Reshaping a nanobody interface against the RimO TRAM domain

The target is the TRAM domain of RimO, the ribosomal protein uS12 methylthiotransferase of Desulfosudis oleivorans: AKRVGSREPVLVEEKAEDGLFFGRAWFQAPEVDGDVCFSGAGDYAPGDRVSVRITGASAYDLTGEAQ

The starting nanobody (VHH) is: EVKLVESGGGLVQPGGSLRLSCAASGRGFSIIFDGWYRQTPGKQRDLVAGIDISGTTKYGDSVKGRFTISRDNTKNTVYLQMNSLKPEDTAVYYCAAVVRLFDIGRMELYWGQGTQVTVSS

Predicted starting complex, target first:
């Protein structure tokens, strides 16, 4: 809940589909093994860093929208 | 392992309504994101609507205000209510789910087989 609504830098790891991407926020610790699933109109590629507004969270994962 | 099944497509007149359903079944996963995509022949699948784990929704520009995505947690089912349908909404509609698979610890994207929606006079 605290992270929902925040804007976080996300390292893109995969384009899952047009407009849908997986990545990791820098603060996600290696021991947590979580990811970010985010949407956006941009043409992002693995290795890009994208500002993502966090819209949801579970025990391990975050969801968001690219800004 | 994860299976998505769409239903509710069909033929409808312009201005009409349809409600699509997508039921997820299987074990060993949690759903991170549900979405509806559509595809016409010769084109890429386009995002129509999505809903995340907190219930936050998003819509493609061409459907905003006309379509509503919702989810019934008790049935593990996501819905797309489609109102004020237009001929340009004619497409195969696919449900999609991003899941976390517990056994491999990864996110994966799964697709249904698609359901045809045809809007014509």

The site is mostly beta strand, with a nonpolar patch (target Leu20, Phe22, Cys37), hydroxyl groups (Ser39, Thr55, Thr63) and acids (Glu17, Asp35, Asp61). Binder CDR3 covers the patch and pairs Arg100 with the two aspartates, helped by CDR1. CDR2 lies along target Thr55 to Ser58, and framework aromatics meet target Glu17.

Numbering runs sequentially along each chain, without an antibody scheme. All structures and binding effects here are computed predictions, not bench measurements. Each trial is compared with the parent sequence, meaning the best design so far.

1. Swapping binder arginine 100 to lysine and isoleucine 104 to threonine leaves the ranking about the same. Lysine keeps the CDR3 salt bridges to target Asp35 and Asp61, suggesting that either long cation can serve these acids. Position 104 has no lasting target contact in either form. Neither swap is kept.

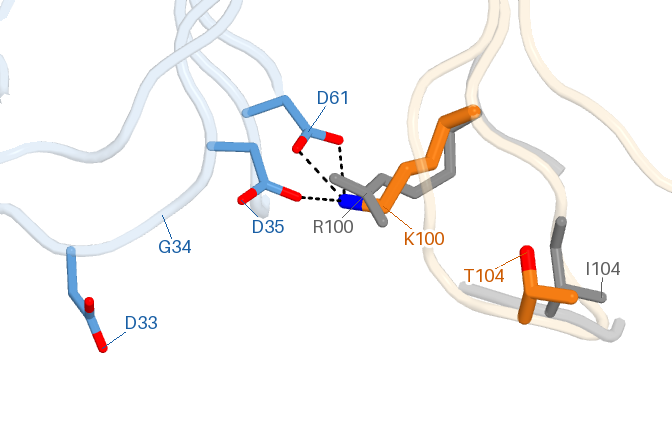
Arginine 100 to lysine and isoleucine 104 to threonine, with old side chains gray, new ones orange, and target residues including Asp35 and Asp61 blue. Here and below, any dashes link polar atoms that lie close in one sampled model; a bond that most other predictions lack is treated as absent in the text.

2. Changing isoleucine 32 to tyrosine and isoleucine 53 to aspartate is predicted to weaken binding greatly. In the parent, binder Ile32 rests against target Asp61, and Ile53 lies over target Gly56, Ala57, Ser58 and Thr63. The variant cannot be placed reliably, so crowding by tyrosine or the cost of burying a carboxylate are only possible explanations.

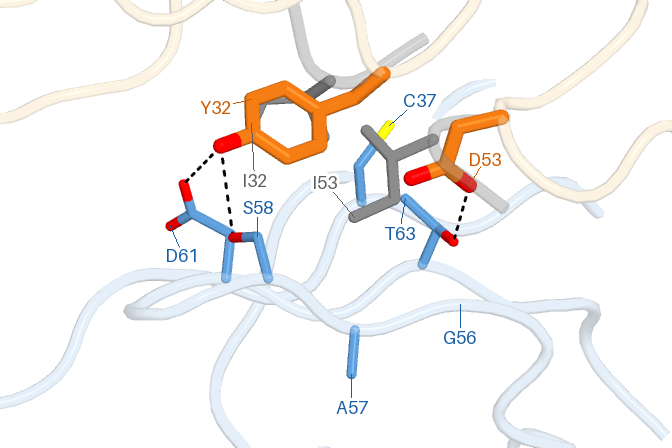
Isoleucine 53 to aspartate and isoleucine 32 to tyrosine, with target Gly56 to Ser58, Asp61 and Thr63.

3. With isoleucine 53 to tyrosine and leucine 109 to tyrosine, the design ranks far worse. Binder Leu109 had touched target Ala16 and Leu20, while Ile53 covered the stretch around target Ala57. Two bulky phenol rings may not fit where aliphatic groups sat, but there is no dependable model of the complex to check.

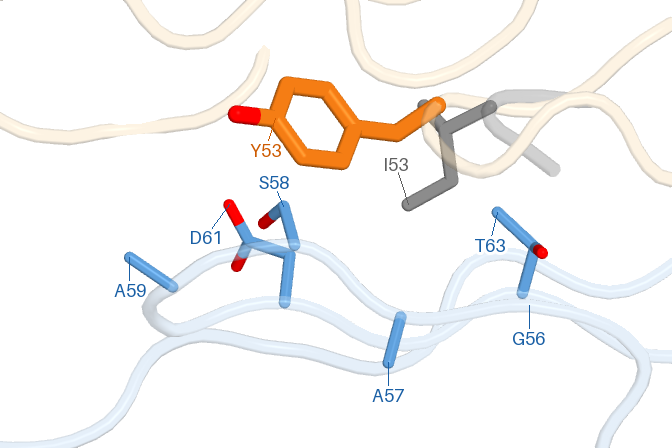
Isoleucine 53 to tyrosine beside target Gly56 to Ala59 and Thr63.

4. Phenylalanine 33 to threonine plus aspartate 52 to asparagine is expected to give a much weaker binder. The parent sets Phe33 against target Leu20 and hydrogen bonds Asp52 to target Thr55 and Thr63. Small, polar threonine may cover that leucine poorly, though the variant's placement is uncertain and either swap could be responsible.

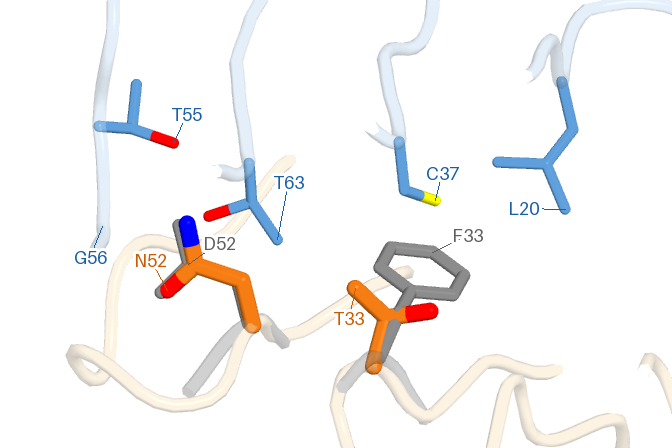
Aspartate 52 to asparagine and phenylalanine 33 to threonine, overlaid on the parent's pose near target Leu20, Thr55 and Thr63.

5. Swapping aspartate 52 to histidine and valine 98 to tyrosine ranks far worse. Binder Val98 normally sits on target Phe22 and Cys37, where a large ring could push the surfaces apart. Histidine may also miss the threonine hydroxyls that aspartate reaches. Both ideas rest on the parent's contacts, since no trustworthy pose emerges.

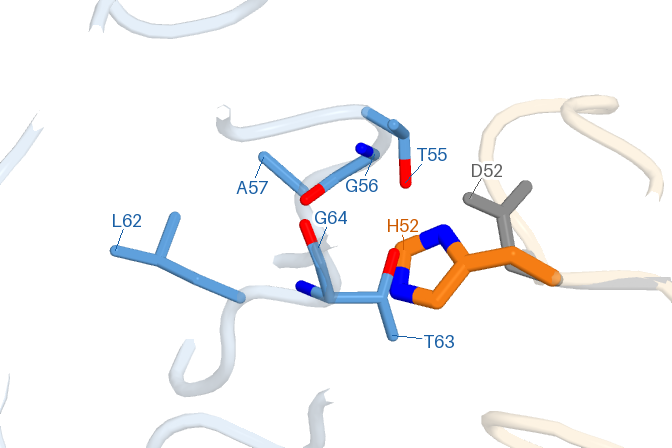
Aspartate 52 to histidine, superimposed on the parent's pose beside target Thr55 and Thr63.

6. Aspartate 34 to asparagine with serine 54 to aspartate leaves predicted binding essentially unchanged. Binder position 34 makes no consistent contact either way. Ser54 only grazes the target, whereas aspartate meets target Gly56 and hydrogen bonds to the Ala57 backbone. The cost of stripping water from the charge may offset that bond. The parent sequence stays.

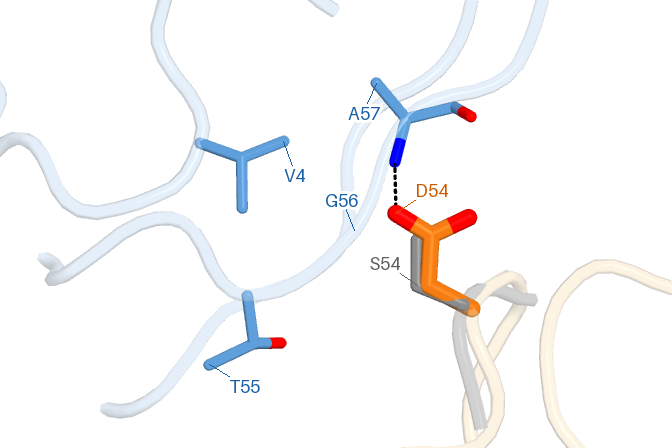
Serine 54 to aspartate next to target Thr55, Gly56 and Ala57.

7. Changing isoleucine 53 to arginine and valine 98 to isoleucine is predicted to weaken binding sharply. The first swap puts a flexible charge where a nonpolar group covered target Gly56 to Ser58, and the second adds bulk against target Phe22 and Cys37. Either could disturb close packing, but the new arrangement is too uncertain to read.

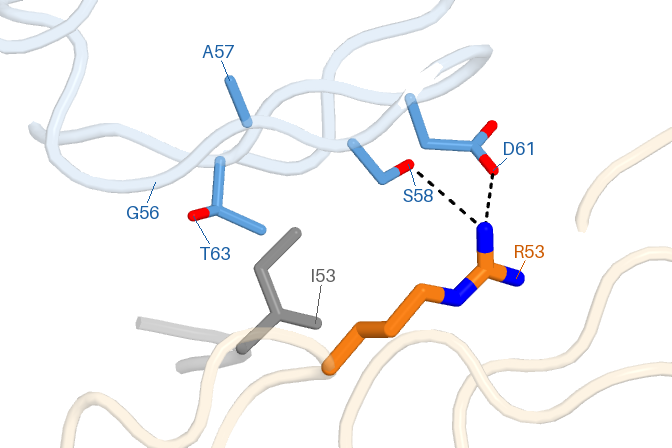
Isoleucine 53 to arginine with target Gly56 to Ser58, Asp61 and Thr63.

8. The pair serine 54 to methionine and arginine 100 to histidine ranks worse. Methionine leans on target Gly56. Histidine touches target Tyr60 and hydrogen bonds to Asp61, but the salt bridges to Asp35 and Asp61 disappear. Trading a long cation for a shorter, mostly neutral ring is the likelier cost at this acidic spot.

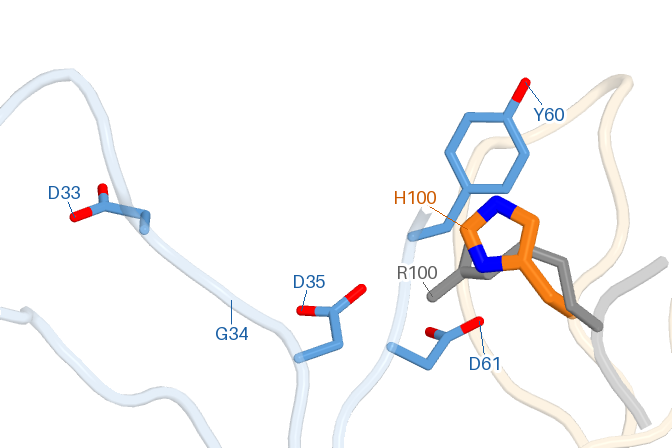
Arginine 100 to histidine among target Asp35, Tyr60 and Asp61.

9. Phenylalanine 33 to arginine together with valine 98 to isoleucine is expected to make a weaker binder. Both binder positions face the nonpolar patch, and arginine seems a poor partner for target Leu20. However, the variant has no reliable pose, and the isoleucine swap, shared with trial 7, may contribute too.

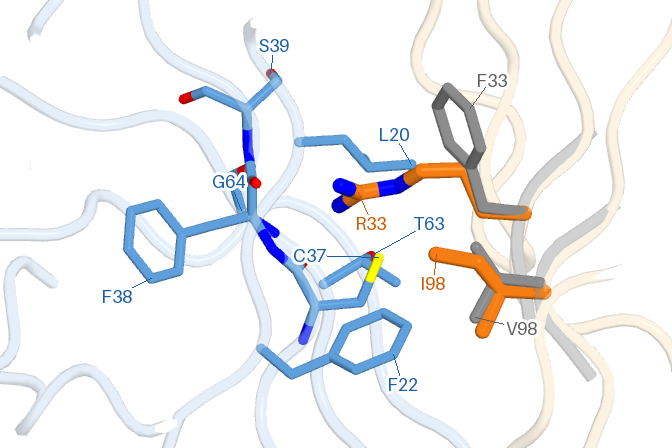
Phenylalanine 33 to arginine and valine 98 to isoleucine, placed on the parent's pose near target Leu20, Phe22 and Cys37.

10. Swapping lysine 58 to phenylalanine and methionine 107 to leucine is predicted to strengthen binding. In CDR2, a hydrogen bond to target Ser39 gives way to a ring lying against Ser39 and Glu65. In CDR3, leucine keeps target Phe22, Asp35 and Asp61 while releasing Val36 and Cys37. Elsewhere, binder Ile32 gains target Thr63, Phe33 gains target Cys37, and Tyr37 hydrogen bonds to the target Asp18 backbone. Less flexible side chains may seat the whole face better. Both swaps enter the parent sequence.

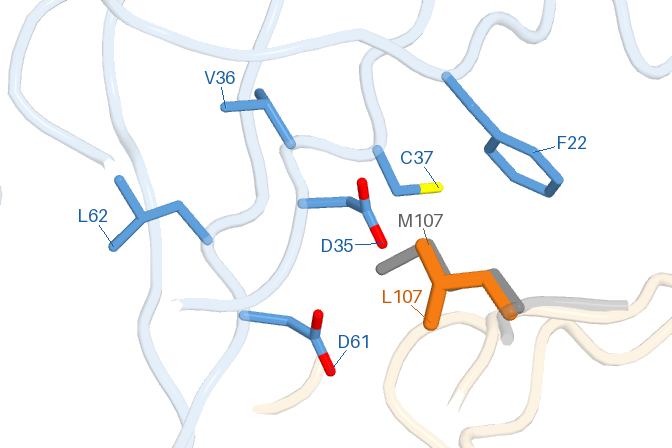
Methionine 107 to leucine with target Phe22, Asp35, Cys37 and Asp61.

11. With aspartate 52 to asparagine and phenylalanine 58 to arginine, the design ranks worse. Asparagine preserves the hydrogen bonds to target Thr55 and Thr63, and arginine forms a salt bridge with target Glu65. Yet binder Phe33, Leu47 and Thr56 lose their packing against target Cys37, Gly19 and Thr55, respectively. The new charge pair apparently cannot make up for a looser fit.

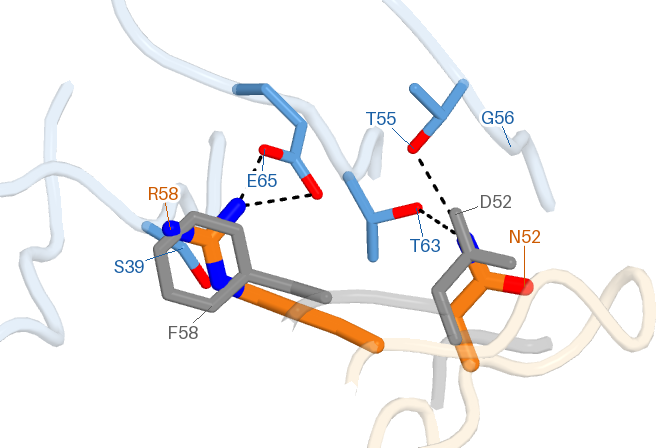
Aspartate 52 to asparagine and phenylalanine 58 to arginine, with target Ser39, Thr55, Thr63 and Glu65.

12. Isoleucine 53 to phenylalanine plus leucine 107 to methionine ranks about level with the parent. The ring covers target Gly56 to Ser58 and reaches Thr63, which binder Ile32 lets go, while methionine regains target Cys37. Position 53 thus seems able to hold a larger nonpolar group, at least in this pairing. Neither swap is carried forward.

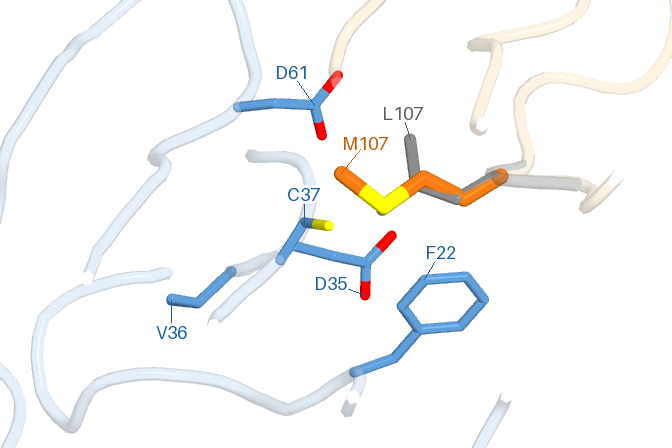
Leucine 107 to methionine near target Phe22, Asp35, Cys37 and Asp61.

13. Changing phenylalanine 33 to leucine and threonine 56 to serine is expected to yield a stronger binder. Leucine holds on to target Leu20 but leaves Cys37, and serine still rests on target Thr55. Binder Leu47 also parts from target Gly19, and Phe58 from target Glu65. Contacts are only lost, so they do not explain the gain. Both swaps are kept.

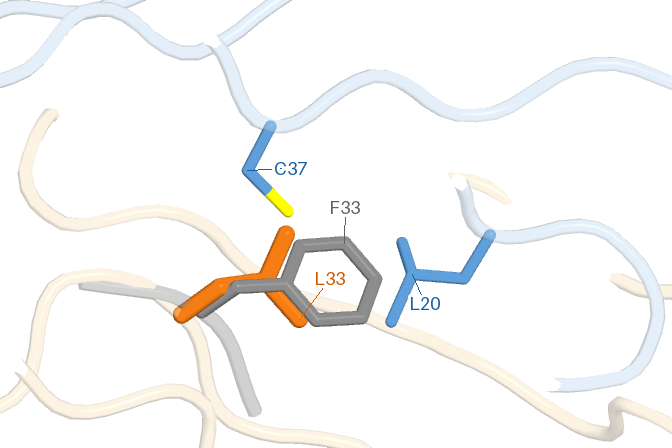
Phenylalanine 33 to leucine beside target Leu20 and Cys37.

14. Reverting phenylalanine 58 to lysine and leucine 107 to methionine is predicted to weaken binding. Lysine again hydrogen bonds to target Ser39, methionine reaches target Val36 and Cys37, and binder Ser54 gains a bond to the target Ala57 backbone. However, framework residues Tyr37 and Leu47 lose their hydrogen bonds to target Asp18. Together with trial 10, this suggests that the pair influences how the framework meets that loop.

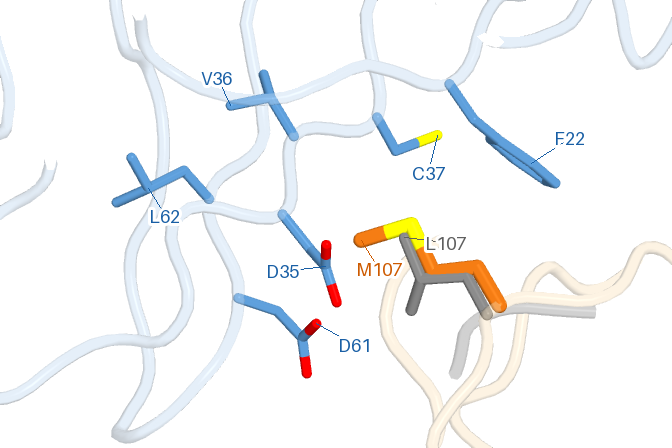
Leucine 107 to methionine against target Phe22, Asp35 to Cys37 and Asp61.

15. Arginine 100 to tyrosine with leucine 107 to tyrosine ranks far worse. Both parent residues contact target Asp35 and Asp61, so the swaps remove the acids' positive partner and bring two large rings to the same area. Lost charge pairing and crowding are plausible causes, though no credible complex is predicted.

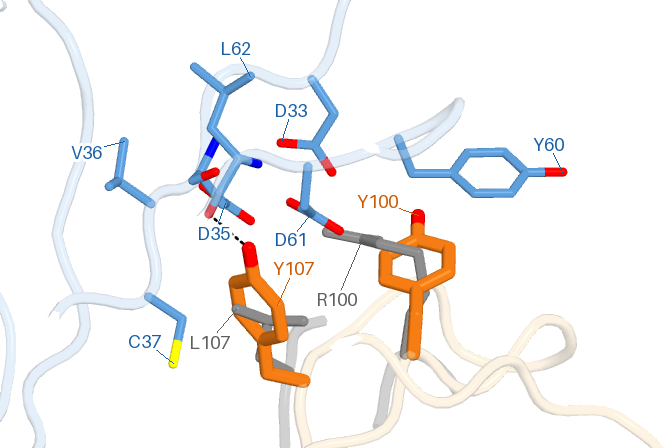
Leucine 107 to tyrosine and arginine 100 to tyrosine, with target Asp35, Tyr60 and Asp61.

16. Swapping serine 54 to glycine and leucine 109 to methionine is predicted to strengthen binding. Glycine gives up the hydrogen bond that serine makes to the target Thr55 backbone in this parent and only brushes the surface. Where leucine touches just target Ala16, methionine spans Ala16, Glu17 and Leu20. Its longer reach may explain the gain, although glycine could also relax the CDR2 turn. Both join the parent sequence.

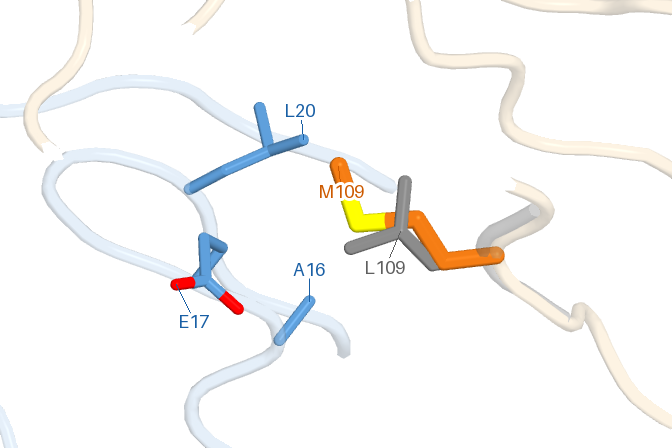
Leucine 109 to methionine with target Ala16, Glu17 and Leu20.

17. Phenylalanine 58 to lysine plus methionine 109 to leucine is expected to give a weaker binder. The ring, here lying on target Leu20 and Ser39, is exchanged for a hydrogen bond to Ser39 and a salt bridge to Glu65. Leucine retreats to target Ala16. Binder Arg100 adds packing against target Asp61, but Tyr37 loses its hold on target Asp18. As in trial 11, an added salt bridge seems not to repay the lost packing, and the parent stands.

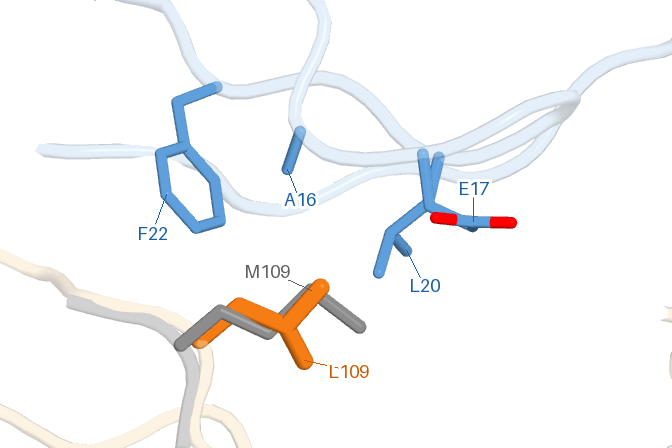
Methionine 109 to leucine near target Ala16, Glu17, Leu20 and Phe22.

The best design comes from trial 16, carries Leu33, Gly54, Ser56, Phe58, Leu107 and Met109, and ranks far better than the start: EVKLVESGGGLVQPGGSLRLSCAASGRGFSIILDGWYRQTPGKQRDLVAGIDIGGSTFYGDSVKGRFTISRDNTKNTVYLQMNSLKPEDTAVYYCAAVVRLFDIGRLEMYWGQGTQVTVSS

Its complex is predicted with confidence, although binder Asp46 sits close to the like charge of target Asp18.

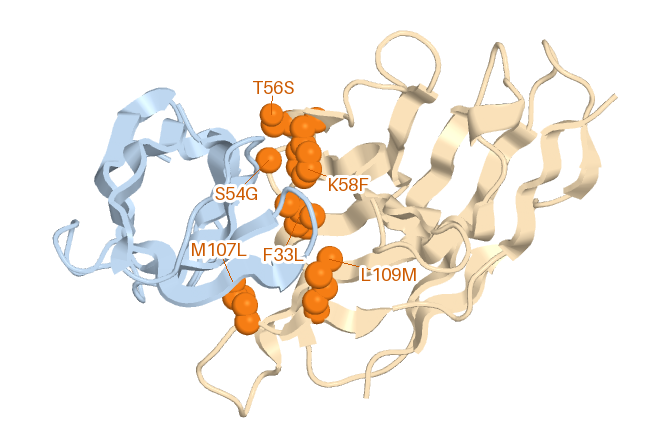
The final complex, with the target pale blue, the binder pale orange and side chains that differ from the start as orange spheres.

Since every trial pairs two swaps, the preferences at single positions are inferences. The predictions favor nonpolar cover around target Leu20, Phe22 and Cys37, supplied by binder Leu33, Val98, Leu107, the long Met109 and the aromatic Phe58. They also favor a nonpolar residue at binder 53, isoleucine or possibly phenylalanine, over target Gly56 to Ser58, with small residues accepted at binder 54 and 56.

Around that core, they favor arginine or lysine at binder 100 for target Asp35 and Asp61, and a compact hydrogen bonding group, Asp52, for target Thr55 and Thr63. The framework takes part as well, with Tyr37, Arg45, Leu47 and Trp111 holding the target's Glu17 and Asp18 region.

The predictions argue against combinations that remove the cation at binder 100, put polar or charged groups at 33 or 53, or introduce tyrosine at aliphatic contact positions. They also disfavor those that trade Phe58 for a cation, even when it finds an acidic partner on the target.